Substitutions in a minibinder against Synaptobrevin-like protein 5

The target is Synaptobrevin-like protein 5 from Caenorhabditis elegans.

Target sequence: MNHQPPPVSRIGWDDQKIMRTRRELDSVKAIMKENVQKIMERQGKLDDLVERAQRLEEASDVYVKCAVKIKREMSWKANSLRYGIIAVSSVSAFAGLAYSFL

Starting binder, the first reference: SSERRLKRIFRRILRRLRRHFRRMIRRAERQGPRGAAAAAIHRLKLSAAETALYYVDNGDDDDLEEVADTIEAILA

Backbone model:
């Protein structure tokens, strides 16, 4: 989001040019610092997510191999509650994603 | 990059889950009315997996955390 700088006061041409150049440099430095911080935070999140994804892959393999046994032992009431929570969470998460594509 | 590796892992997980739930739906439907509740639950999880696959292909980095949360919810 662009911020327009305030109007400069009536100062001599050389002073006005110096103040504008310094203000532009300070703005670029602030934008670059914020962008570097966002990039570093995003890289850390991505690296953590890769490790999480590897653990989820292992869990999905176990889940698929054991799914028949687990399903036979689940009660109807516990099963219904658990799936209801999953459905609501998933729909809410992807509703927000759909809006970001509009 | 980390993003491409992450997307590849998620696609692999979600395709495995999609195939699994399609198989479970067929088994539950063979049980007639007794299997209807199980089939409905598997269809909800299948829908979540297919939606997550769409998001992996079309979303950005912030959206990939949501994919991880969705996979955890399916496996819970």
């Amino acid at each position: 989001m662009n911020h327009q700088p305030p109007p400069v006061s009536r100062i001599g041409w050389d002073d006005q040019k110096i103040m504008r150049t310094r203000r532009e440099l300070d703005s670029v430095k602030a934008i670059m610092k914020e962008n570097v911080q966002k990039i570093m935070e995003r890289q850390g999140k991505l690296d953590d997510l890769v490790e999480r994804a590897q653990r989820l892959e292992e869990a999905s393999d176990v889940y698929v191999k054991c799914a028949v046994k687990i399903k036979r032992e689940m009660s109807w009431k516990a099963n219904s509650l658990r799936y209801g929570i999953i459905a609501v969470s998933s729909v809410s998460a992807f509703a927000g994603l759909a809006y970001s594509f509009l | 990059s980390s993003e491409r590796r992450l997307k590849r892992i998620f696609r692999r997980i979600l395709r495995r889950l999609r195939r699994h739930f399609r198989r479970m739906i067929r088994r539950a439907e063979r049980q007639g009315p007794r299997g209807a509740a199980a089939a409905a639950i598997h269809r909800l999880k299948l829908s979540a997996a297919e939606t997550a696959l769409y998001y992996v292909d079309n979303g950005d980095d912030d959206d990939l955390e949501e994919v991880a949360d969705t996979i955890e919810a399916i496996l819970a």

All structures and outcomes here are computed predictions, with no experiment to confirm them.

Trial 1. What happens to binding in the E3L/H20I/A68E variant?

Result: It likely goes down, so the reference stands. In the reference, binder His20 rests on target Val64 and binder Ala68 on target Arg52. The variant cannot be placed reliably, so its contacts offer no explanation.

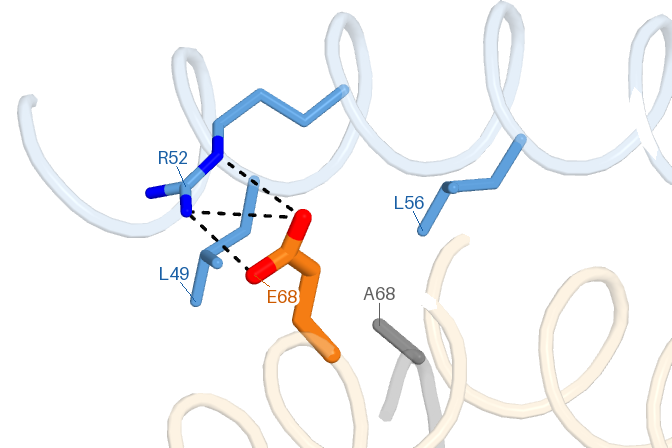
A68E beside target Leu49, Arg52 and Leu56, with the old side chain gray, the new one orange and target residues blue. Throughout, dashed lines are the polar contacts of just the one model drawn; the text goes by what most predictions agree on, which may be fewer bonds.

Trial 2. Which bin fits H20R/I41A/E72D: stronger binder, weaker binder or no change?

Result: Essentially no change is predicted, and the reference stays. E72D keeps the charge but shortens a side chain that forms a salt bridge with target Arg52 and touches target Leu56. The modelled pose is too uncertain to show whether these contacts survive.

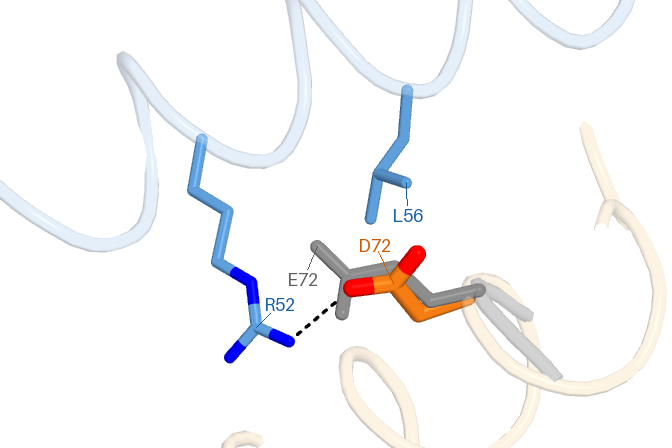
E72D with target Arg52 and Leu56, the old binder laid onto the new pose.

Trial 3. Is F21A/H42W/Y55V/E65L expected to keep, gain or lose binding?

Result: It is likely to lose binding and is set aside. Binder Phe21, Tyr55 and Glu65 lie against target Tyr63, Phe94 and Leu49, respectively. Removing the rings at 21 and 55 may cost packing, but no dependable pose confirms this.

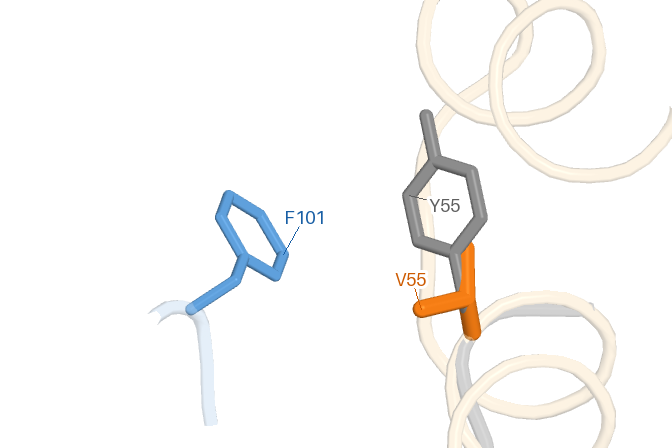
Y55V with target Phe101, the old binder overlaid on the new pose.

Trial 4. Does F10L/R18M/A68E weaken or strengthen the binder's grip?

Result: It strengthens the predicted grip and becomes the reference. On binder helix 3, Ala68 touches only target Arg52. Glu68 forms a salt bridge with that arginine, lies against target Leu49, Ala53 and Leu56, and hydrogen-bonds to the Ala53 backbone. On binder helix 1, Leu10 only grazes target Ala53, where Phe10 sat, and Met18 makes no steady contact.

The pose shifts, parting binder Leu17 from target Tyr63 and binder Tyr55 from target Phe94, and bringing binder Arg27 near target Lys71. Glutamate's reach and charge plausibly help, but A68E also appears in the losing first trial, so it cannot take sole credit.

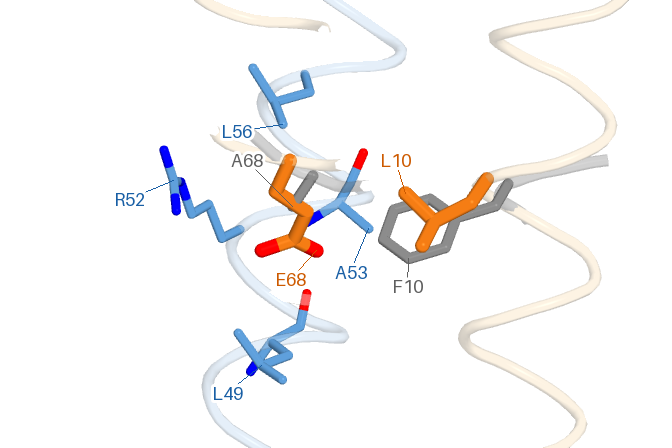
A68E and F10L with target Leu49, Arg52, Ala53 and Leu56.

Trial 5. What happens to binding with E3L/R27E/Q31M/A52S?

Result: It likely goes up, and this variant becomes the reference. On binder helix 1, Arg27 holds a positive charge near the positive target Lys71, whereas Glu27 forms a salt bridge with it. Binder Leu3 keeps Glu3's contact with target Leu46 but gives up its salt bridge to target Arg42. Binder Met31 and Ser52 have no steady partner. Turning repulsion into attraction is a plausible cause, though it is not tested alone.

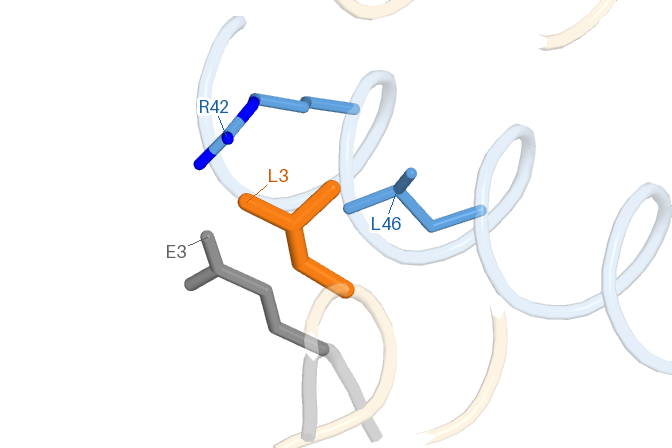
E3L with target Arg42 and Leu46.

Trial 6. Does I41Q/D61W/E68W/E72L belong under stronger binder, weaker binder or no change?

Result: A much weaker binder is predicted, and the reference stays. Binder Asp61 loses its salt bridge to target Arg42, and binder Glu68 and Glu72 lose theirs to target Arg52. The hydrophobic replacements still touch the target in a shifted pose, which suggests that nonpolar bulk cannot replace the charge pairing along helix 3.

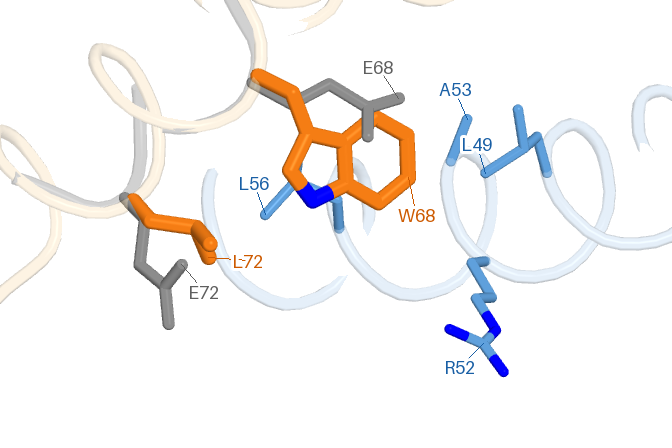
E68W and E72L with target Leu49, Arg52, Ala53 and Leu56, the old binder overlaid on the new pose.

Trial 7. Should H20I/A37R/H42Y keep, gain or lose binding?

Result: It is likely to keep it, and is not adopted. Binder Ile20 covers target Val64 as histidine does, so that contact seems not to require a ring. Binder Arg37 finds no steady partner, and binder Tyr42 only brushes target Tyr63.

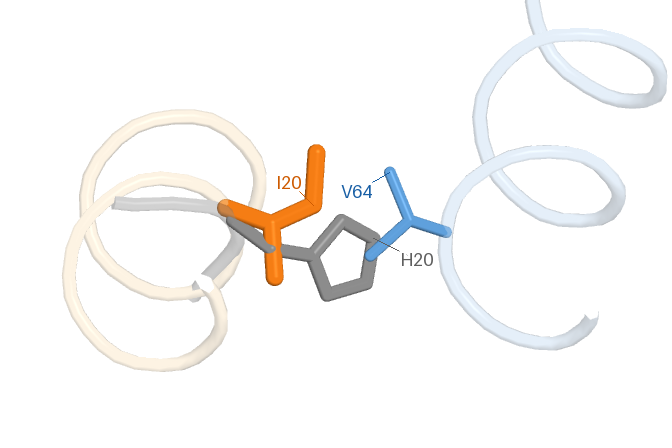
H20I with target Val64, the old binder overlaid on the new pose.

Trial 8. Does R12N/E27Q/K45D/E68Q loosen or tighten the grip?

Result: Neither, as the predicted grip is essentially unchanged, and the reference stays. Binder Asn12 lacks Arg12's salt bridge to target Glu57, and binder Asp45 lacks the lysine's hydrogen bond to target Tyr63. However, binder Gln27 hydrogen-bonds to target Lys71, while binder Gln68 lies against target Arg52, Ala53 and Leu56 and hydrogen-bonds to the target Leu49 backbone. Binder Arg16 switches its salt bridge from target Glu57 to Asp61. Glutamine, polar and similar in length, may stand in for glutamate here.

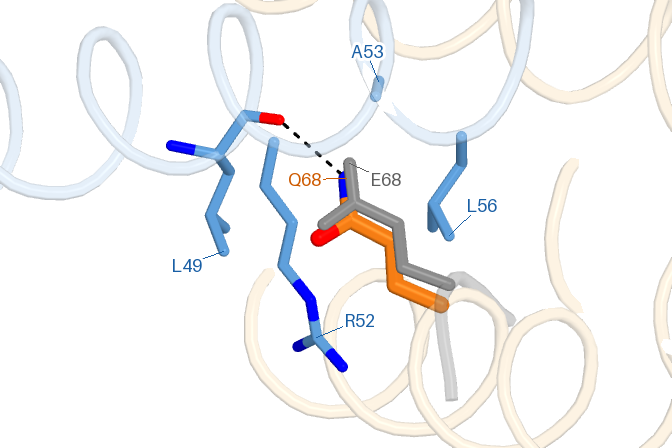
E68Q with target Leu49, Arg52, Ala53 and Leu56.

Trial 9. What happens to binding in the L6W/E27D/D61F variant?

Result: It likely falls sharply, and the reference stands. Binder Leu6 normally nestles against target Leu49 and Val50, where tryptophan may be too large. Binder Phe61 cannot form a salt bridge with target Arg42, and binder Asp27 has less reach toward target Lys71. Without a reliable pose, the cause remains open.

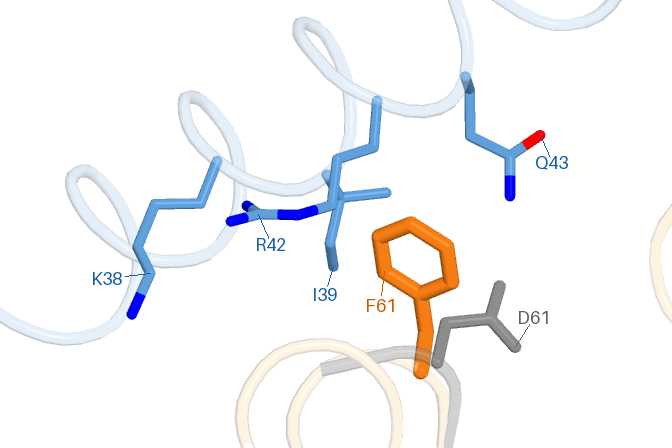
D61F with target Lys38, Ile39, Arg42 and Gln43, the old binder overlaid on the new pose.

Trial 10. Which bin suits L6W/R34F/D62Y: stronger, weaker or unchanged?

Result: Predicted binding is far weaker, and the variant is dropped. Tryptophan again replaces binder Leu6, and D62Y removes an acid that pairs with target Lys45. No trustworthy pose emerges. The repeat casts suspicion on Trp6, although each time an interface charge is also lost.

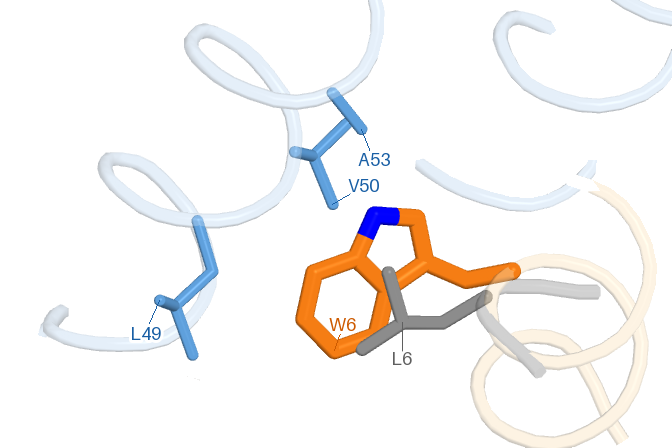
L6W with target Leu49, Val50 and Ala53, the old binder overlaid on the new pose.

Trial 11. Is I13M/H20Y/D61Y expected to keep, gain or lose binding?

Result: It is likely to lose a great deal, so the reference stays. There, binder Ile13 sits against target Leu56 and Glu57, and binder His20 against target Val64. The variant's pose is uncertain, but another aromatic replacement of binder Asp61 accompanies a large loss, suggesting that this site prefers a small acid.

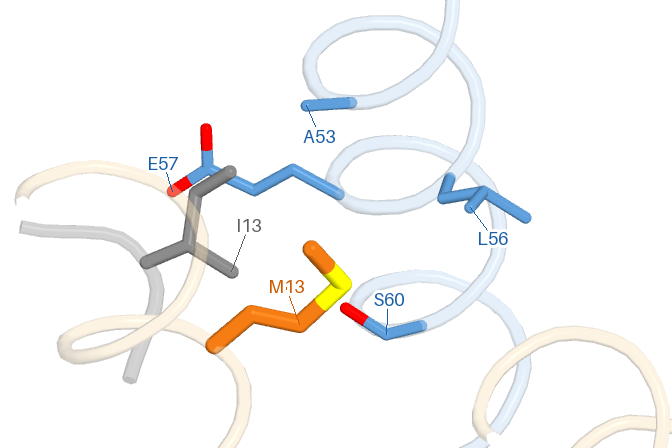
I13M with target Ala53, Leu56, Glu57 and Ser60.

Trial 12. Does A39L/H42Y/L44A weaken or strengthen the grip?

Result: It strengthens the modelled grip and becomes the reference. All three positions lie on binder helix 2, without steady target contact before or after, and binder Arg16 loses its salt bridge to target Glu57. The contacts do not explain the gain, though the binder's own helices may settle differently.

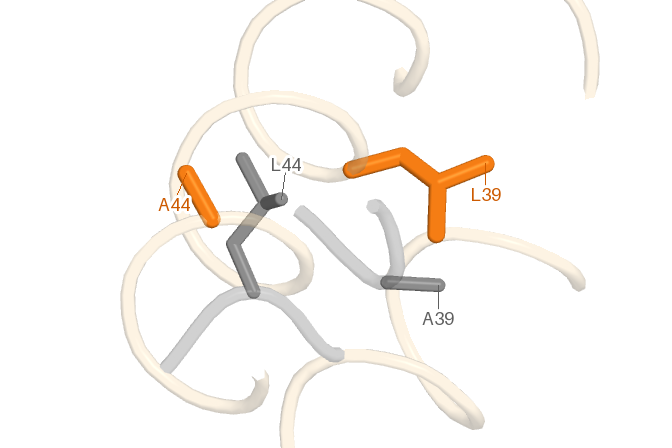
L44A and A39L, with no target residue close enough to draw.

Trial 13. What happens to binding with R5Q/A37E/E50Q/E68A?

Result: It likely stays put, and the reference is kept. Binder Gln5 preserves Arg5's contact with target Val50. Binder Ala68 touches only target Arg52, giving up the salt bridge and wider packing, while binder Leu17 regains target Tyr63. Glu68 therefore seems dispensable in this combination.

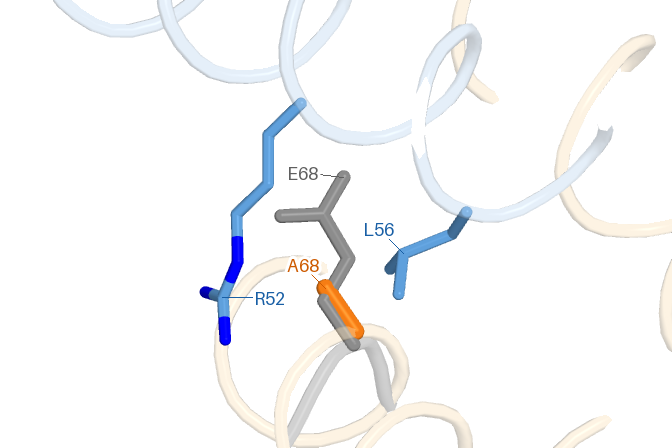
E68A with target Arg52 and Leu56, the old binder overlaid on the new pose.

Trial 14. Is L3A/H20F/E27R/E68A a stronger binder, a weaker binder or no different?

Result: A weaker binder is predicted, and the reference holds. Binder Phe20 spreads over target Tyr63, Val64 and Ala67, but binder Ala3 scarcely reaches target Leu46, and binder Arg27 loses contact with target Lys71. Salt bridges from binder positions 61, 62, 65 and 68 also vanish. Since the previous trial tolerates E68A, the other substitutions probably contribute, perhaps through the charge reversal at 27.

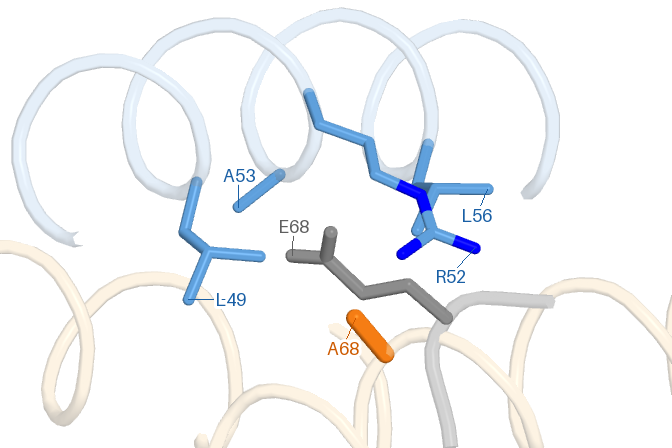
E68A with target Leu49, Arg52, Ala53 and Leu56.

Trial 15. Should R23M/E27R/I71W/L75W keep, gain or lose binding?

Result: It is likely to lose binding heavily and is set aside. In the reference, binder Ile71 meets target Leu56, and binder Leu75 fits against target Ala59, Ser60 and Tyr63. Tryptophans may crowd this surface, and E27R again removes the partner of target Lys71. The pose is too uncertain to check either idea.

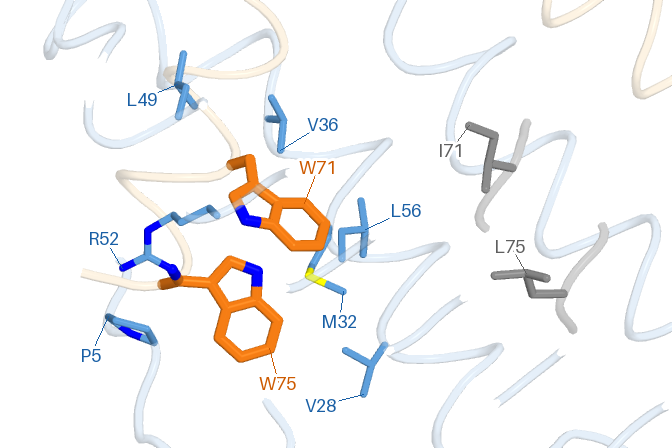
L75W and I71W with target Pro5, Val28, Met32, Val36, Leu49, Arg52 and Leu56, the old binder overlaid on the new pose.

The best design overall comes from trial 12 and carries the substitutions of trials 4, 5 and 12. It is predicted to bind far better than the start, with moderate confidence in the modelled interface.

Final binder: SSLRRLKRILRRILRRLMRHFRRMIREAERMGPRGAAALAIYRAKLSAAETSLYYVDNGDDDDLEEVEDTIEAILA

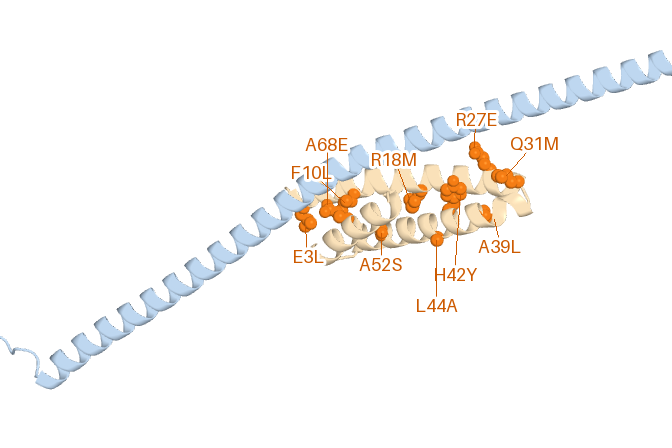
The final complex, with the target pale blue, the binder pale orange and side chains that differ from the start as orange spheres.

The predictions favor a binder whose helices 1 and 3 cover the helical target stretch from Arg42 to Lys71. Medium-sized aliphatic side chains at binder positions 3, 6, 9, 13, 71 and 75 follow a strip that includes target Leu46, Leu49, Val50, Ala53, Leu56 and Ala59. Binder Phe21 meets target Tyr63, and histidine or isoleucine at binder position 20 covers target Val64.

Around that strip, the predictions favor acids facing the target's positive charges: binder Asp61 for target Arg42, binder Asp62 and Glu65 for target Lys45, binder Glu68, Asp69 and Glu72 for target Arg52, and binder Glu27 for target Lys71. Glutamine appears tolerated at 27 and 68. They disfavor arginine at 27, aromatic residues at 61 or 62, tryptophan at 6, 68, 71 or 75, and stripping several acids from helix 3 at once. Each of these preferences is inferred from substitutions made in combination.